Researcher: The target is a HIT family hydrolase from Alteromonas mediterranea: MFSLDSRLHNDTFFVCDLSLCRVLLMNDRQFPWLILVPMKNDIAEIIDLTEKEQITLLKESALASKAMMNLFSPLKLNVAALGNVVRQLHVHHVARFDTDCAWPKPVWGNQPTVAYETSDAQARVASIREWFEQNA

The starting minibinder is: SLFDMSNPEQAKGFINMLSYLQDTFGVEASDMDPENETEESLEALAEKYGPDAADALDEFLKEYGLK

This is the structural model for those sequences.
């Protein structure tokens, strides 16, 4: 049975499940920020997935990147897997703007998060889920 | 009521629950109102979307201590 790390669960909103990955929205309204988590147990690194699963992960990351470009029109995407605190493999997709509050620094370890207001979170989750429903 | 939306944890619970029900069972957002009574909501969801959708709602309510 797949189990999502409690910190990932607590810091995010559920968006949808793809074939391999659970798609999450990071609860930080300062950046449009998706996290993909392969729904497999004991996966800490990309190489813990089979070759077929690694290919699927890349395709789903590309799909999430297309969603981000379409919905948010960022100047750049930052795509990273950082696992020093949360070992469960999770791949960040962060929409970056030269006007965003962290530019040009990475968002990790830079400043406190700012939670969404409830209605804003609900609207963004719905918008992203609908995009995946129509394009996945 | 089903959820107290002025409580941040319950508001997050509602968002996650609704998103999951929509993704998994195709539940319409208009069919889920946080102000609805719990038993009525479980019955309505089971009737329109089947018992697995109602079971999912029930599990979310237990997770957030609402049942």
């Amino acid at each position: 049975m797949f189990s999502l790390d409690s910190r990932l669960h607590n810091d995010t909103f559920f968006v949808c499940d793809l074939s391999l990955c659970r798609v999450l929205l990071m609860n930080d309204r300062q950046f449009p920020w998706l996290i993909l988590v392969p729904m497999k147990n004991d996966i800490a690194e990309i190489i813990d997935l089979t070759e077929k699963e690694q290919i699927t992960l890349l395709k789903e990351s590309a799909l999430a990147s297309k969603a981000m470009m379409n919905l948010f029109s960022p100047l750049k995407l930052n795509v990273a897997a950082l696992g020093n605190v949360v070992r469960q493999l999770h791949v960040h997709h962060v929409a970056r703007f030269d006007t965003d509050c962290a530019w040009p620094k990475p968002v990790w370890g830079n400043q406190p998060t700012v939670a969404y207001e409830t209605s804003d979170a609900q609207a963004r989750v719905a918008s992203i889920r609908e995009w995946f429903e129509q394009n996945a | 009521s089903l959820f107290d939306m002025s409580n941040p944890e319950q508001a997050k619970g509602f968002i996650n629950m609704l998103s999951y029900l929509q993704d998994t069972f195709g539940v319409e957002a208009s069919d889920m109102d946080p102000e609805n009574e719990t038993e009525e909501s479980l019955e309505a969801l089971a009737e329109k979307y089947g018992p697995d959708a109602a079971d999912a709602l029930d599990e979310f309510l237990k997770e957030y201590g609402l049942k």

Modeller: All structures and binding changes here are computational predictions, not measurements.

Researcher: How does the binder mutant D23L stack up against the starting design?

Modeller: It is predicted to fall far behind. D23, on the binder's first helix, rests against target C16 and hydrogen-bonds to the backbone of target D17, despite their like charges. With leucine, no reliable binding mode emerges. Its side chain cannot hydrogen-bond, which may cost more than removing the repulsion gains.

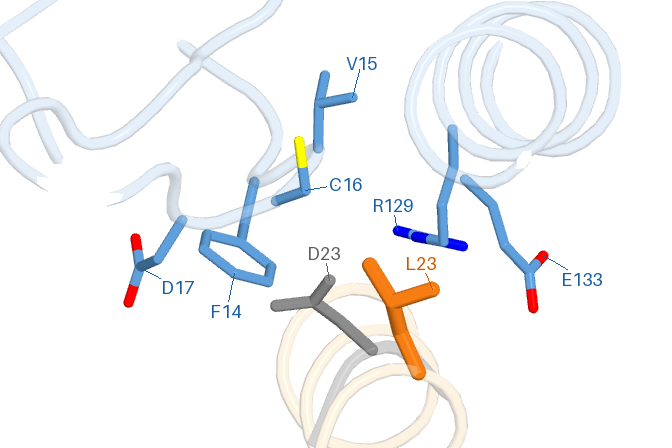
D23L near target C16 and D17, with the old side chain gray, the new one orange and target residues blue. These views use one predicted model apiece and draw its polar contacts as dashes; a bond that most other predictions lack is treated as absent in the text.

Researcher: How does S19M affect the thermodynamic favourability of binding?

Modeller: Predicted favourability drops sharply. S19, also on helix 1, lies against target F14 and hydrogen-bonds to the backbone of target F14 and V15. The mutant cannot be placed with confidence, perhaps because methionine is too long to sit so near that strand.

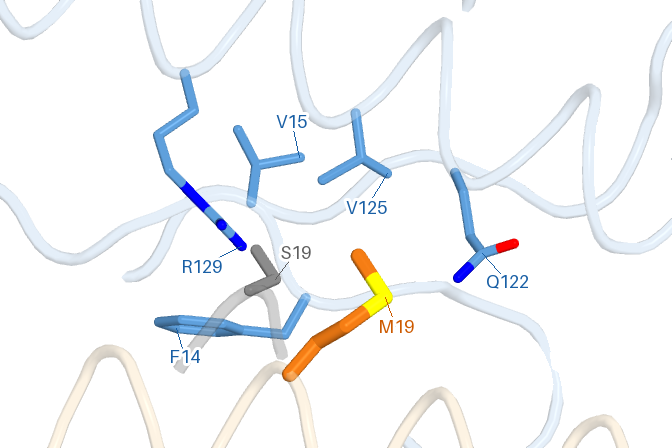
S19M beside target F14, V15 and V125.

Researcher: What does K12H+I15L do to complex formation?

Modeller: It is predicted to disfavour it. On helix 1, K12 hydrogen-bonds to the target backbone at H9, N10 and T12, while I15 nestles against target F13, T118 and Q122. The mutant's position is uncertain. Histidine may lack lysine's reach, or leucine's different branching may fit less well.

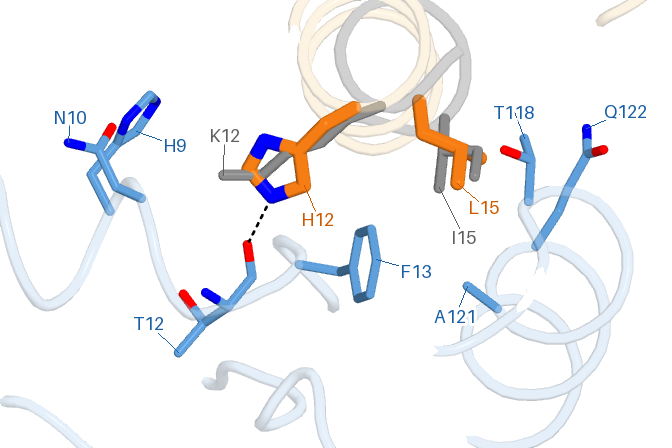
K12H+I15L with target H9, N10, T12, F13, T118 and Q122.

Researcher: Where does S19A+M32L stand against the starting design?

Modeller: Ahead in predicted binding, so it becomes the parent. Alanine gives up serine's hydrogen bonds but still touches target F14, suggesting that a small nonpolar group is enough there. Binder residue 32, in a loop, has no lasting target contact before or after. Neither mutation can be credited alone.

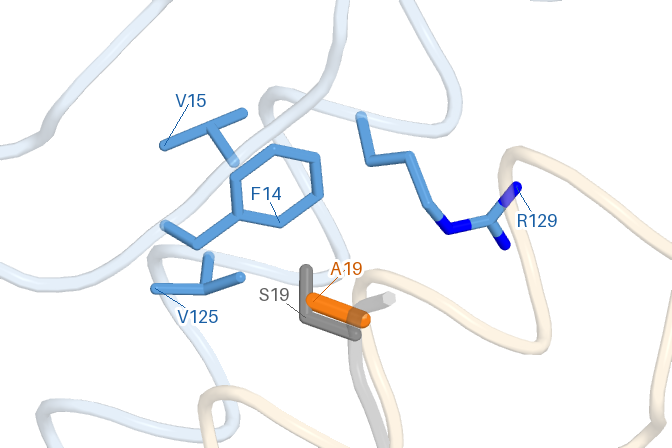
S19A beside target F14 and V15.

Researcher: Does A19M change how favourable binding is?

Modeller: It makes modelled binding much less favourable. Where alanine sits neatly against target F14, methionine again leaves no dependable complex. Alanine also lacks a hydroxyl, so bulk is the likelier problem.

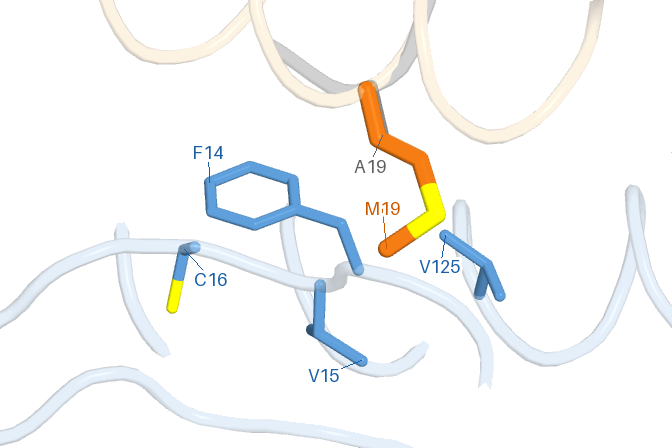
A19M laid onto the earlier design's pose, near target F14, V15, C16 and V125.

Researcher: What is the prediction for complex formation with K12R+I15R?

Modeller: It is expected to be strongly disfavoured, with no clear docking arrangement. Arginine keeps the charge of binder K12, but its broad, flat tip may not suit the same backbone bonds. At binder position 15, it puts a charge where isoleucine meets the ring of target F13. Either could be responsible.

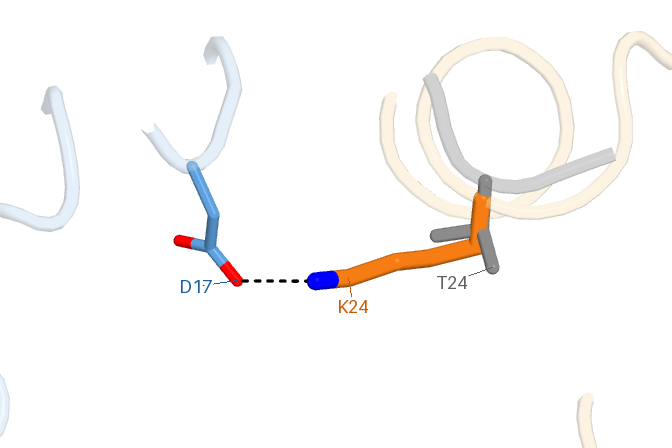
T24K beside target D17.

Researcher: Taking a step back, K12R+I15R follows L18E+T24K. How does that earlier mutant compare with its parent, S19A+M32L?

Modeller: It is predicted to be far ahead, and both mutations are carried forward, including into K12R+I15R. On helix 1, L18 only grazes target Q122, whereas glutamate hydrogen-bonds to it. T24 has no steady partner, whereas lysine lies against target D17 and forms a salt bridge. Binder D23 also gains contact with target F14. Both new polar pairings plausibly help, though their shares are unknown.

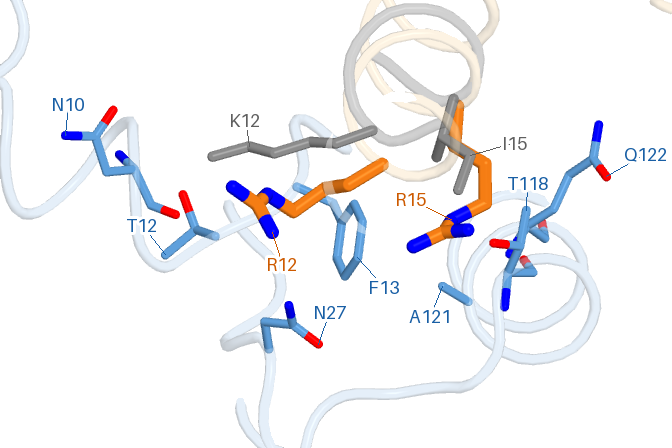
K12R+I15R laid onto the earlier design's pose, near target N10, T12, F13 and Q122.

Researcher: How does the favourability of binding respond to A19L?

Modeller: It falls steeply in the prediction. Alanine's contact with target F14 gives way to an unresolved placement. Like methionine, leucine probably needs more room than the site offers.

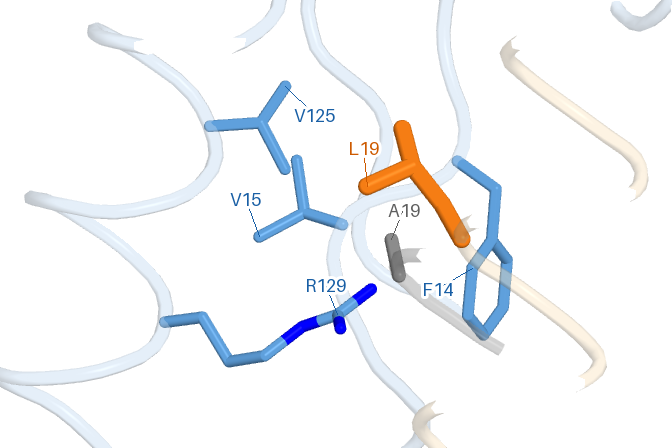
A19L beside target F14, V15, V125 and R129.

Researcher: Is complex formation favoured or disfavoured by D23Q+E63R?

Modeller: Strongly disfavoured, the model predicts. Glutamine keeps the contact with target C16 and the backbone bond to D17, but loses target F14. E63, on binder helix 3, hydrogen-bonds to target H9, which arginine merely brushes. Binder K12 also loses its bond to the target T12 backbone. These losses may add up, but neither mutation is isolated.

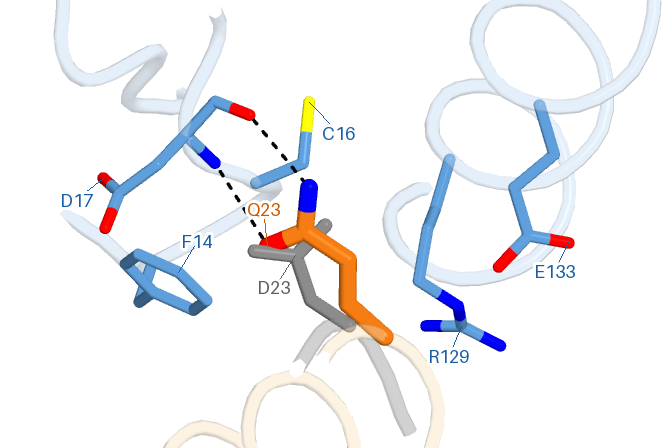
D23Q near target F14, C16 and D17.

Researcher: How does E43D measure up to the parent?

Modeller: Predicted binding is roughly level, and the parent stays. Neither acid at this helix 2 position makes steady contact with the target, so shortening the side chain probably matters little.

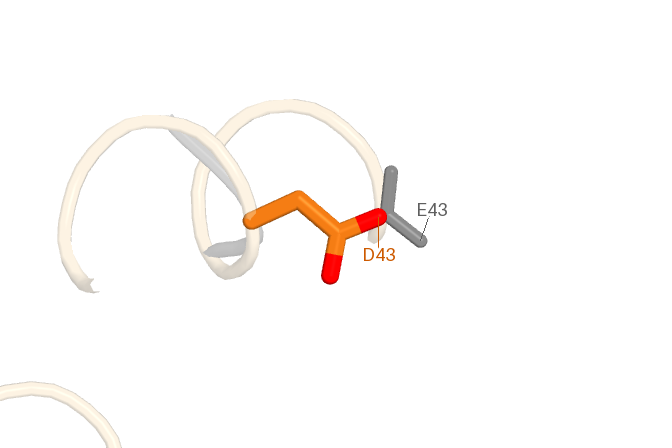
E43D, with no target residue close enough to be drawn.

Researcher: What happens to binding favourability with F14W+A19L?

Modeller: It is computed to drop a long way. The binder's own F14 only skims target Q122, while A19 meets the target's F14. The mutant has no trustworthy bound arrangement. A19L alone already does serious harm, so tryptophan's effect cannot be read.

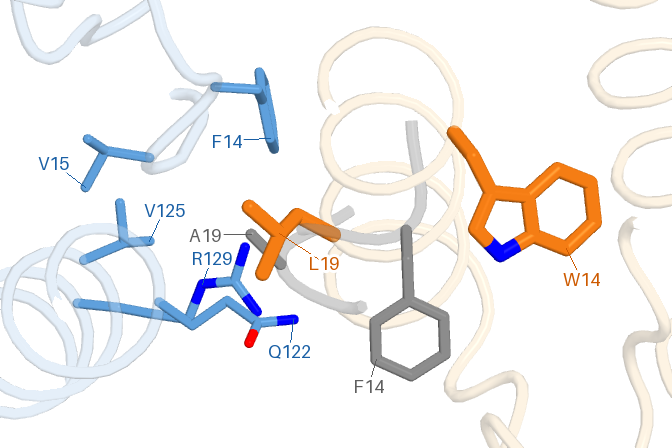
F14W+A19L with target F14, V15, Q122 and V125.

Researcher: What should D23P do to complex formation?

Modeller: It is predicted to disfavour it heavily. Binder D23 touches target F14 and C16 and bonds to the D17 backbone, while the mutant finds no settled position. Proline cannot supply that side-chain bond and may also distort helix 1.

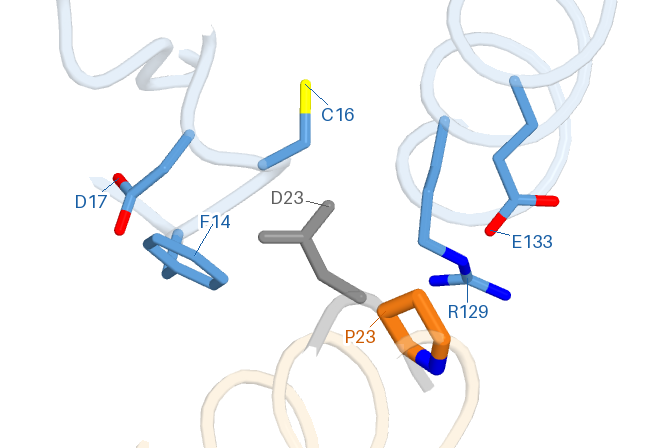
D23P near target F14, C16 and D17.

Researcher: How does K12R+D23V fare against the parent?

Modeller: It trails far behind in predicted binding, and its docking is uncertain. Both replaced residues hydrogen-bond to the target backbone. Valine has no polar group to substitute, and arginine may have the wrong shape, but their effects cannot be separated.

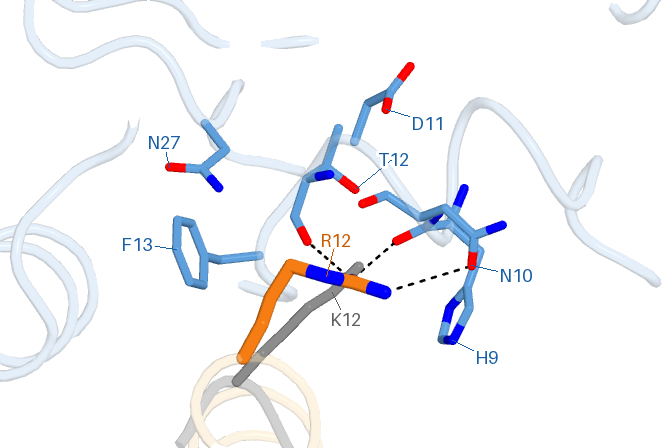
K12R near target H9, N10, T12 and F13.

Researcher: Is binding more or less favourable with A19V?

Modeller: Less, by the prediction. Valine retains target F14 and adds contacts with V15, V125 and R129, while binder D23 gains a salt bridge to R129. However, binder K12 loses its bond to the target N10 backbone, E18 loses its bond to target Q122, and binder Q22 stops resting against R129. Even this modest bulk seems to shift the helix, trading established contacts for less useful ones.

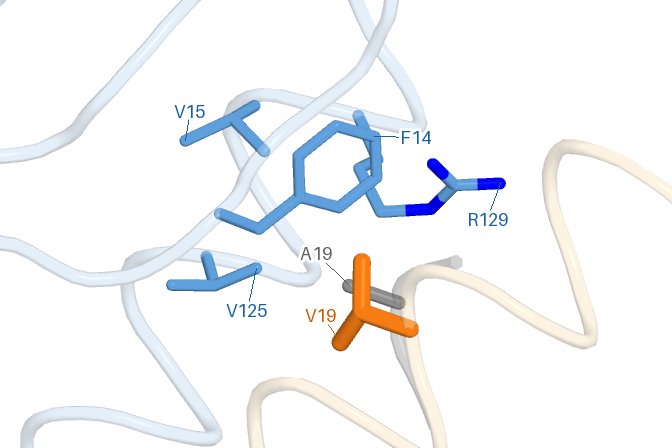
A19V among target F14, V15, V125 and R129.

Researcher: What is the outlook for complex formation with S41V?

Modeller: It is predicted to be favoured, and this mutant becomes the parent. Neither serine nor valine at this helix 2 position steadily touches the target, so the contacts do not explain the gain.

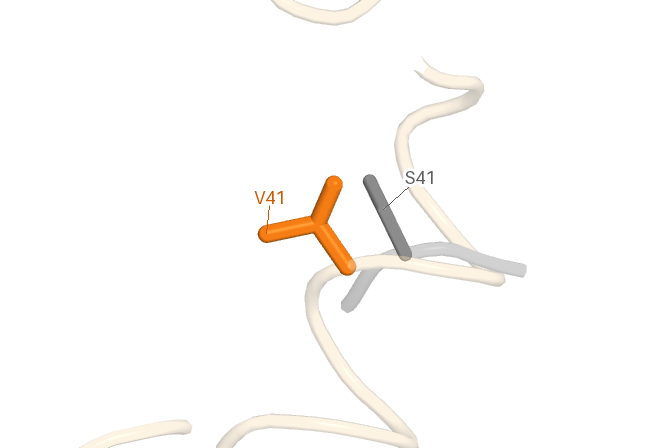
S41V, with no target residue near enough to show.

Researcher: How does Q22N+D23N stack up against that parent?

Modeller: Behind it in modelled binding. Binder N22 still touches and hydrogen-bonds to target R129. Binder N23 keeps target F14, C16 and the D17 backbone bond, while removing the like-charge pairing. The contacts offer no clear reason for the decline.

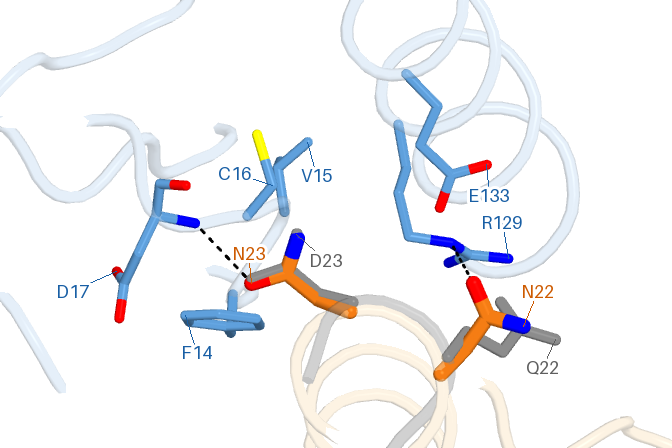
Q22N+D23N near target F14, C16, D17 and R129.

Researcher: Which design is best overall?

Modeller: The one carrying L18E+S19A+T24K+M32L+S41V, which has a confidently modelled interface and is predicted to bind far better than the start: SLFDMSNPEQAKGFINMEAYLQDKFGVEASDLDPENETEEVLEALAEKYGPDAADALDEFLKEYGLK

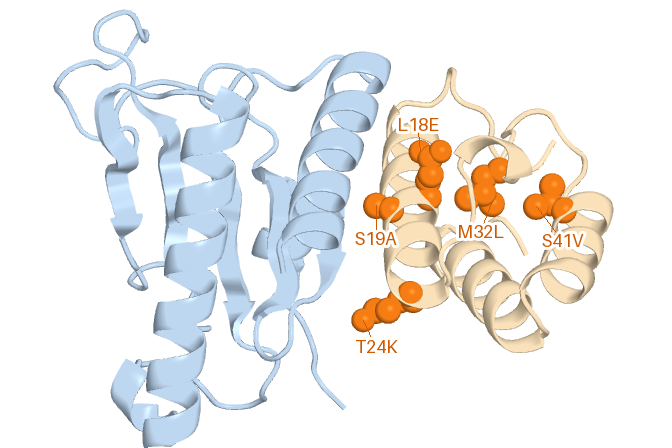
The final complex, with the target pale blue, the binder pale orange and side chains that differ from the start as orange spheres.

Researcher: What does this target want from a binder?

Modeller: The predictions favour a helix lying along the target strand from T12 to D17. Binder K12, N16 and D23 hydrogen-bond to the target backbone, while I15, A19 and Y20 cover target F13 and F14. Around them, polar side chains find partners: binder E18 with target Q122, Q22 with target R129, K24 with target D17, and E63 with target H9.

They also favour keeping binder position 19 very small, since valine hurts and leucine or methionine hurts greatly. Aspartate is best retained at 23 despite the nearby negative charge, with leucine and proline especially poor. Every mutant altering K12 or I15 fares worse, though always as a double mutation, so keeping both is the cautious choice.